Biochemist: The target is tRNA pseudouridine synthase B from Bacteroidota: MNFKTGEVLYFNKPLEWTSFNLVAKVRGALRKKLNVKKIKVGHAGTLDPLATGVMIICTGKATKRIEEFQYQTKEYIANIKLGATTPSYDLEHEIDATYPTSHLTKELVEKTLKSFIGEIQQIPPSFSACKIEGKRAYDLARKGEEVNLKPKLLVIDDIELLDCNLPDISIRVVCSKGTYIRALARDIGEALNSGAHLTGLIRIRVGNITLDDCMDPDNFYEWLDSQEIEEE

The starting binder is a nanobody: QVQLVESGGGMVQPGGSLRLSCAASGFSFRYSQMSWVRRAPGKGPEWVSTISFGGRRRNYADSVKGRFTISRDNAKNTLYLQMNSLKPEDTALYYCAAEDIINNKKHWGQGTQVTVSS

Here is the predicted structure of the unmutated complex.
């Protein structure tokens, strides 16, 4: 292994960690193991703190490949509660409205999910990393400022209903770069003449990299000690 | 309704082989980490082996490494344990266990008896 010339590492990001927390752990461990003051470490696609799953970490010169991974197709498992929304469309905020659910059936949900396959126009959520006039929408929303987001063209390659215990569902989604699953949950809820928000989110694949390829960050130090290091 | 049903146990002489199966239904098998756990007479549970939901990561207890092979067929919702070079110490009730990554729920089977004796 040569972390300065570059390595690509695959982690399963834990719940409630930021993407930065994971990068900082990897960088700190490499600095200590290699006995160096500085090493480049970056990630190839943000996950929300309440999401888990595949996080690609690049070291050294491999950080130049970050954009390559960001353009890969993503695959997610999303747990969704129908009949209620939160401001962020996840559990970062409390429920702000409720909606009817008595009309919901498994068949209606499956039919509605299929209508999202293909090219869609999606308005990003107000709590997002997208930029408005040079400012991130997340920063504006946290300050309580008005956020006006424009639709983005996205591709949903596939959606599969994995579990249906109404008003709770779990879905598998295969999608392009820039797809916000929180916004997809919102849009599904609206298409069902109801509301929705995420109760869980797992990124299970980035391109050809799956959770099976990922290590737990808690095992990183032990894994690193077992590697043959070419650094001086 | 969640079910894990083990089969393939029985009586075998030392040095013999058995293949255990575990048929799963009522939960998302393909998104579950699967394990084999055994309970020998008069002893507590002992972890035997674990396989990731995609099947590429497989871990074994030291006592069975090189003799047992865990595998899965996600199309058939079935978990397997190939047991070779069986020893009397392998005599136990063998349980199938699942941990669903979607909900973190755990599920257990009722077990299948393996008896290794001359």
């Amino acid at each position: 292994m040569n972390f300065k010339t570059g390595e690509v590492l695959y982690f399963n990001k834990p719940l409630e960690w930021t993407s930065f927390n994971l990068v900082a752990k990897v960088r700190g461990a490499l600095r200590k193991k290699l006995n160096v003051k500085k090493i480049k470490v970056g990630h190839a696609g943000t996950l929300d703190p309440l999401a888990t799953g595949v996080m690609i970490i690049c070291t050294g010169k491999a950080t130049k490949r970050i954009e390559e991974f960001q353009y890969q197709t993503k695959e997610y498992i999303a747990n969704i509660k129908l009949g209620a929304t939160t401001p962020s469309y996840d559990l970062e905020h409390e429920i702000d409205a409720t909606y009817p659910t008595s009309h919901l059936t498994k068949e209606l949900v499956e039919k509605t999910l299929k209508s999202f396959i293909g090219e869609i126009q999606q308005i990003p959520p107000s709590f997002s990393a997208c930029k408005i006039e040079g400012k991130r929408a997340y920063d504006l929303a946290r300050k309580g400022e008005e956020v006006n987001l424009k639709p983005k063209l996205l591709v949903i390659d596939d959606i599969e209903l994995l579990d249906c215990n109404l008003p709770d569902i779990s879905i598998r989604v295969v999608c392009s770069k820039g797809t916000y699953i929180r916004a997809l949950a919102r849009d599904i809820g609206e298409a069902l003449n109801s509301g929705a928000h995420l109760t869980g989110l797992i990124r299970i694949r980035v391109g050809n990299i799956t959770l099976d390829d990922c290590m737990d960050p808690d095992n990183f130090y032990e894994w690193l000690d077992s590697q043959e290091i070419e650094e001086e | 309704q969640v079910q894990l049903v083990e089969s393939g146990g029985g009586m075998v002489q030392p040095g013999g082989s058995l293949r255990l199966s575990c048929a799963a239904s009522g939960f998302s098998f393909r998104y579950s980490q699967m394990s084999w756990v055994r309970r020998a007479p008069g002893k507590g549970p002992e972890w035997v082996s674990t396989i990731s939901f995609g099947g590429r990561r497989r871990n074994y207890a030291d006592s069975v490494k090189g003799r047992f092979t865990i595998s899965r067929d996600n199309a058939k919702n079935t978990l397997y344990l190939q047991m070779n070079s069986l020893k009397p110490e392998d005599t136990a009730l063998y349980y199938c266990a699942a941990e669903d990554i979607i909900n973190n729920k755990k599920h257990w089977g009722q077990g299948t008896q393996v008896t290794v004796s001359s």

Where do they meet?

Structural biologist: On target strands carrying hydrophobic I77, L162 and I204, and around a helical stretch with acidic D212 and D213. The binder's CDR1 and CDR3 loops cover the strands, while CDR2 meets the helix. Numbering is sequential along each chain, without an antibody scheme. These structures and binding effects may be plausible, but all are computed rather than measured.

Biochemist: What does G55S+R57Y do in CDR2?

Structural biologist: Computed binding goes down sharply. Originally, the binder's G55 backbone hydrogen-bonds to target D212, and its R57 to the backbone of target C214. The variant cannot be placed reliably, so neither edit can be singled out.

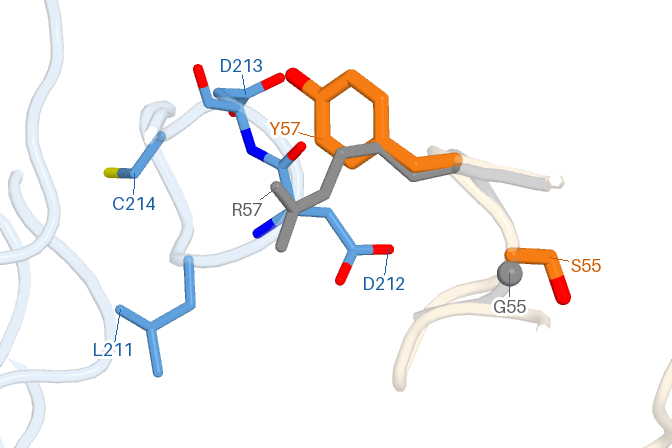
G55S+R57Y overlaid on the earlier pose near target D212 and C214, with old side chains gray, new ones orange and target residues blue. These views use one predicted model apiece and draw its polar contacts as dashes; the text follows the consensus of the predictions, so the two can differ.

Biochemist: And Y31T+F53L?

Structural biologist: It is far inferior by the score. Y31 in CDR1 rests on target I77, L162 and I204, and F53 in CDR2 on target L211. Losing both rings may leave too little hydrophobic contact, though the new arrangement is uncertain.

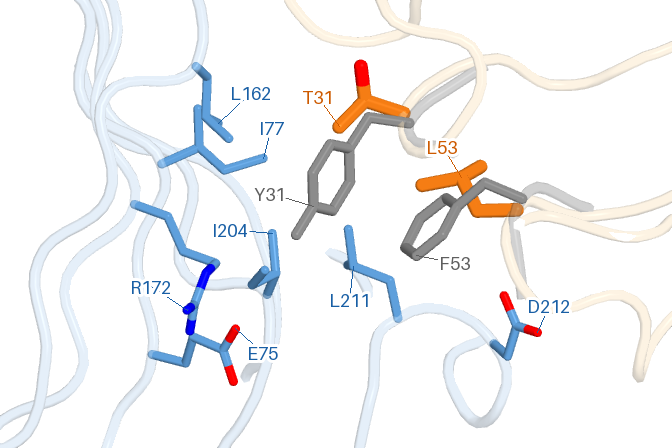
Y31T+F53L overlaid on the earlier pose, with target I77, L162, I204 and L211.

Biochemist: What about F53S+G54V+R56K?

Structural biologist: That is expected to reduce affinity greatly, and no dependable pose emerges. Before the edits, the binder's G54 and R56 backbones both hydrogen-bond to target D212. Branched valine might distort this loop, while serine removes the ring beside target L211.

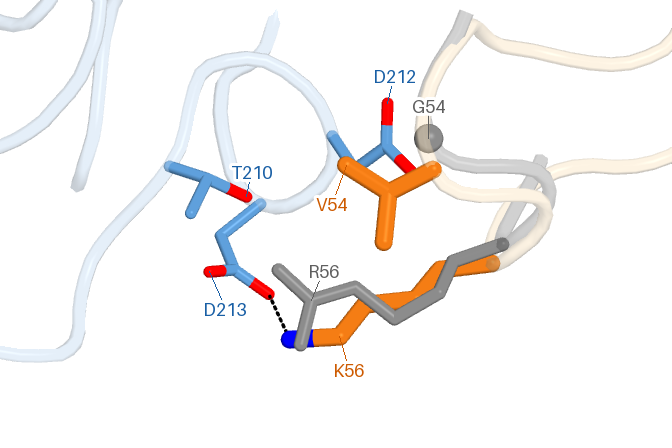
G54V and R56K beside target T210, D212 and D213.

Biochemist: How does R56K+R57K fare?

Structural biologist: Computed binding goes up, making this the working design. Binder K56 loses arginine's hydrogen bond to target T210 but keeps the D212 contacts and the salt bridge to D213. Binder K57 still bonds to the target's C214 backbone and now lies against D212. Lysine's smaller positive tip may fit this acidic patch better.

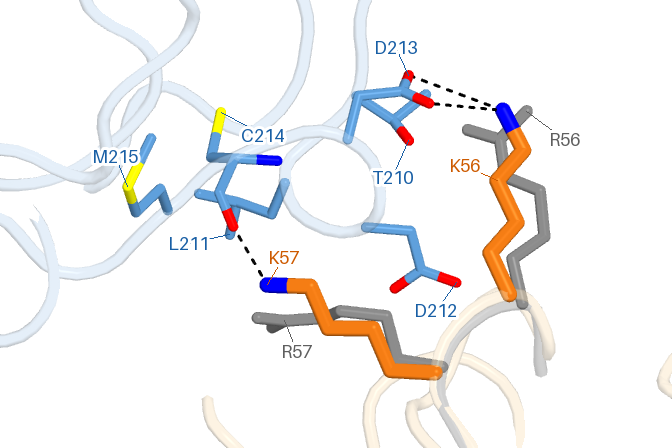
R56K+R57K along target residues T210 to M215.

Biochemist: What happens with R30Y+Y31P+I102V?

Structural biologist: The modelled interface deteriorates severely, leaving no trustworthy placement. In the working design, R30 pairs with target E160, Y31 covers the hydrophobic patch, and CDR3's I102 touches target I77 and L162. The lost charge or proline's backbone restriction could be responsible.

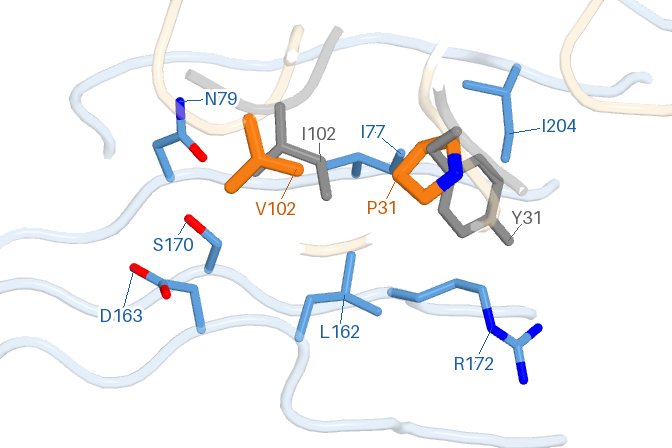
Y31P and I102V near target I77, N79, L162 and I204.

Biochemist: And Y31F+K56G+K57A?

Structural biologist: Computed binding drops steeply. The new contacts are unresolved, but glycine and alanine cannot supply the lysines' positive charge opposite target D212 and D213. That seems a likelier cause than removing the hydroxyl from binder Y31.

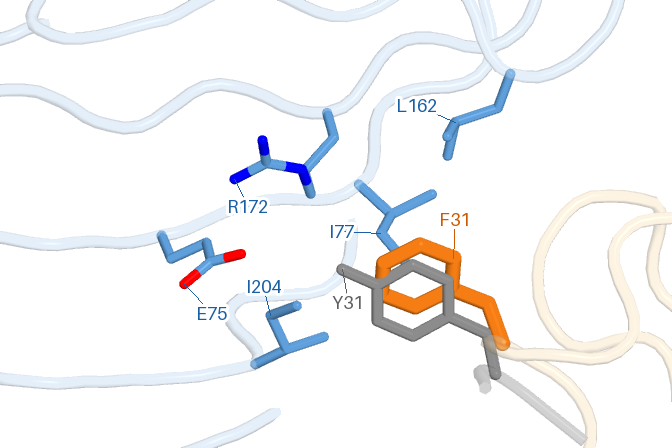
Y31F among target I77, L162, R172 and I204.

Biochemist: What comes of Y31F+S52G+I102V?

Structural biologist: It is superior by the score and becomes the working design. Binder F31 and V102 preserve their predecessors' contacts, including the latter's backbone bond to target N79. Binder G52 gives up serine's hydrogen bond to target D212, but the neighboring F53 backbone gains one, and binder I101 now meets target I202. The loops may settle more snugly, though no edit earns the credit alone.

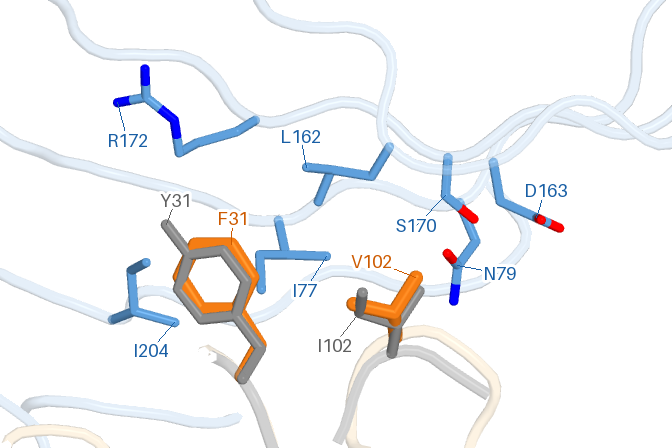
Y31F and I102V with target I77, N79, L162 and I204.

Biochemist: How about R30N+F31L in CDR1?

Structural biologist: It is expected to reduce affinity. Binder R30 forms a salt bridge with target E160, despite the target's positive R172 nearby, whereas N30 finds no lasting partner. Binder L31 reaches target I77 and L162 but misses R172 and I204. Binder I101 and V102 also leave target I77, and binder K57 leaves target D212, suggesting a generally looser fit.

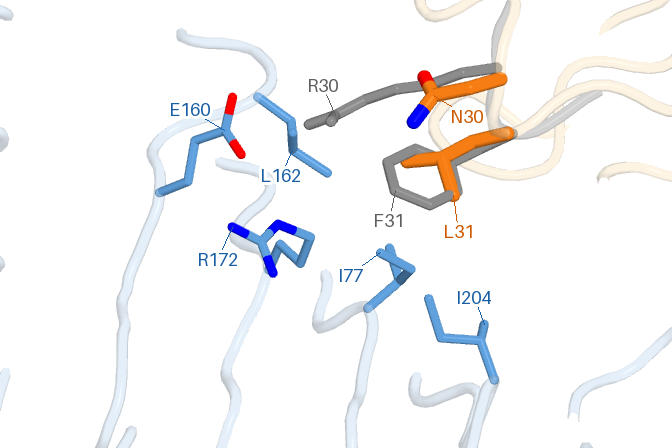
R30N+F31L near target I77, E160, L162, R172 and I204.

Biochemist: And G52R+F53G+V102D?

Structural biologist: It is far inferior by the score, with no clear binding arrangement. Glycine removes the ring that meets target L211, and aspartate puts a charge where valine touches target I77 and L162. Either could hurt, as could arginine in place of tiny glycine.

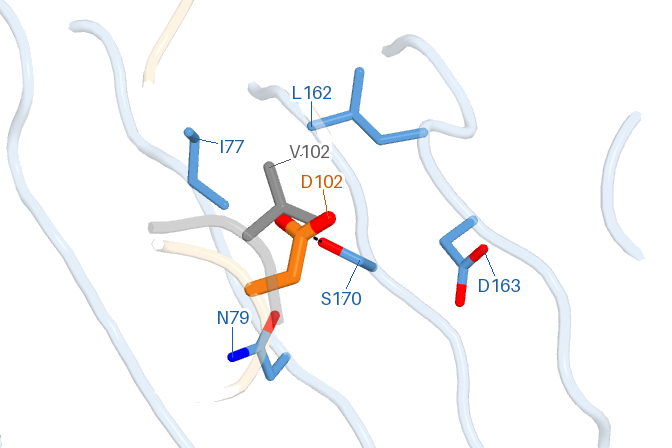
V102D beside target I77, N79, L162 and D163.

Biochemist: What does R30L+G54L+V102I give?

Structural biologist: Computed binding goes down a long way, and the pose is uncertain. Isoleucine already fits binder position 102 in earlier designs, so suspicion falls on losing the salt bridge to target E160 or crowding the loop around target D212.

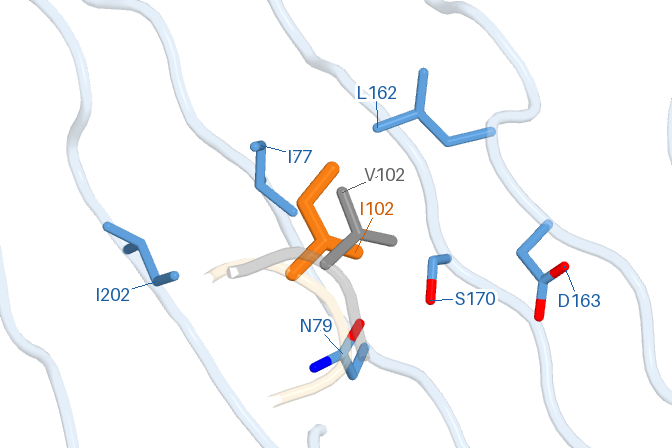
V102I overlaid on the earlier pose near target I77, N79 and L162.

Biochemist: What about G52V+F53N+K57W?

Structural biologist: The modelled interface deteriorates badly, and new contacts cannot be assigned. A polar amide replaces the ring against target L211, and bulky, neutral tryptophan replaces the lysine at target D212 and C214. With valine added, CDR2 may no longer match this surface.

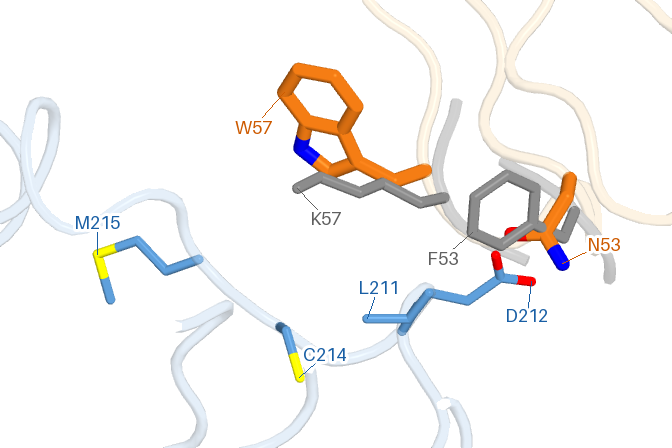
F53N and K57W by target L211, D212, C214 and M215.

Biochemist: And F31Y+F53L+N103K?

Structural biologist: Computed binding is essentially unchanged, so the working design stays. Binder Y31 loses contact with target R172, and binder L53 loses target L211 while keeping its backbone bond to D212. In CDR3, K103 forms a salt bridge with target D163, which asparagine only grazes. Gains and losses may cancel.

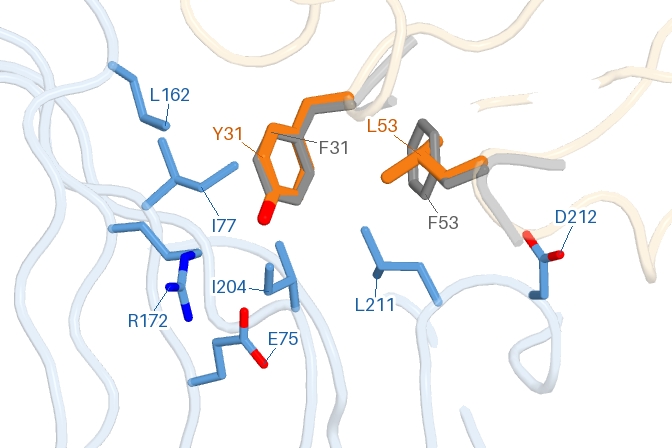
F31Y and F53L with target I77, L162, R172, L211 and D212.

Biochemist: How does F31D+G52N+G55M do?

Structural biologist: It is expected to reduce affinity substantially, and the binder has no settled position. Aspartate probably suits the hydrophobic patch poorly compared with phenylalanine, while methionine may disturb the backbone bond that binder G55 makes to target D212.

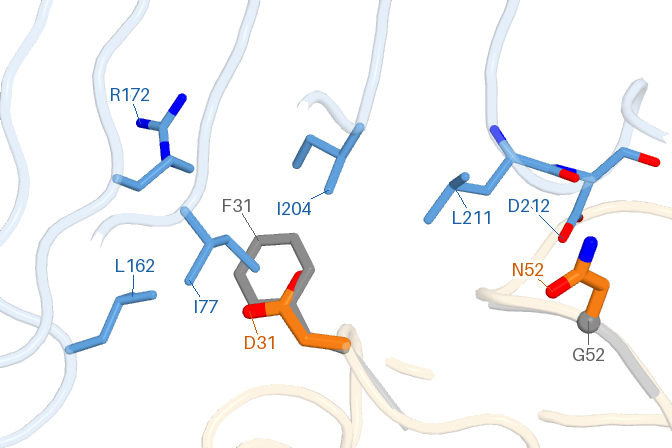
F31D and G52N overlaid on the earlier pose near target I77, L162, I204 and D212.

Biochemist: What about G52Y+G54A+N103L?

Structural biologist: The modelled interface improves, and this becomes the working design. Binder Y52 lies against target D212 and binder L103 against target D163, where their predecessors hardly make contact. Binder A54 retains the backbone bond to target D212, although binder K57 no longer rests on that aspartate. The added packing plausibly explains the gain, but the contributions cannot be separated.

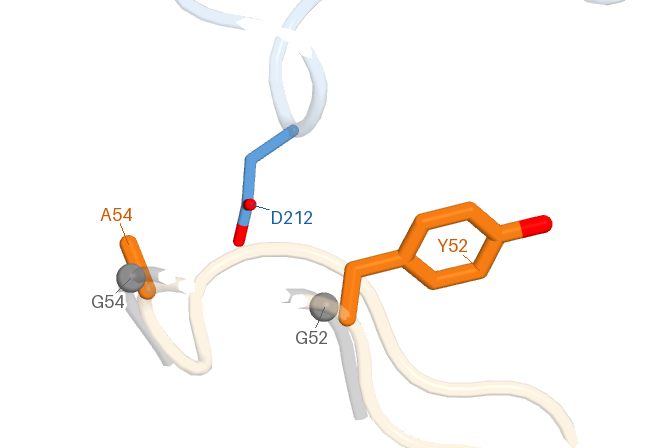
G52Y and G54A around target D212.

Biochemist: And S28T+F53H?

Structural biologist: It is inferior by the score. In CDR1, T28 only brushes target L162, as serine does. Binder H53 keeps both the contact with target L211 and the backbone bond to D212, so the contacts do not explain the decline.

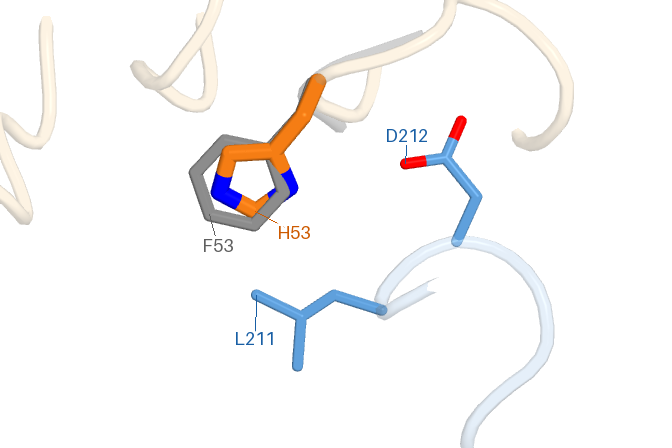
F53H next to target L211 and D212.

Biochemist: Which design is best overall?

Structural biologist: The one carrying Y31F+S52Y+G54A+R56K+R57K+I102V+N103L. It is far superior to the start by the score, and its interface is predicted with confidence: QVQLVESGGGMVQPGGSLRLSCAASGFSFRFSQMSWVRRAPGKGPEWVSTIYFAGKKRNYADSVKGRFTISRDNAKNTLYLQMNSLKPEDTALYYCAAEDIVLNKKHWGQGTQVTVSS

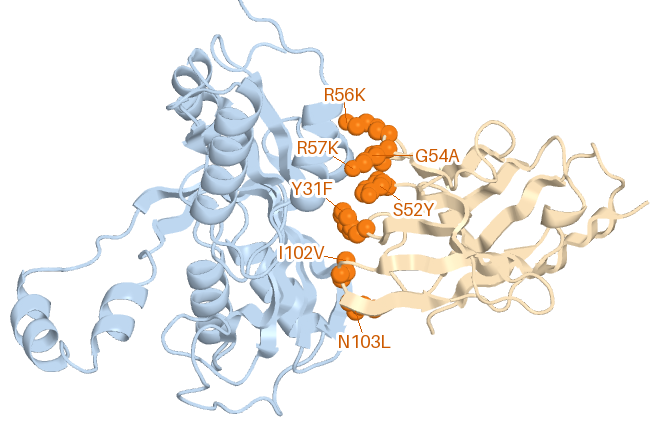
The whole final complex, with the target pale blue, the binder pale orange and side chains that differ from the start as orange spheres.

Biochemist: So what does this target want from a binder?

Structural biologist: The predictions favor hydrophobic cover for target I77, L162, I202 and I204, supplied by an aromatic ring at binder position 31 and aliphatic side chains at 101 and 102. Alongside, binder R30 pairs with target E160 and binder L103 rests on target D163.

In CDR2, they favor a backbone that hydrogen-bonds to target D212 from positions 53 through 56, with small residues at 54 and 55. Tyrosine fits at binder position 52, phenylalanine at 53 covers target L211, and lysines at 56 and 57 reach target D213 and C214.

They disfavor combinations that put polar residues or proline at binder position 31, charge at 102, bulk at 54 or 55, or polar residues at 53, and those that remove positive charge at 30, 56 or 57. Because every variant combines edits, these preferences for individual positions remain inferences.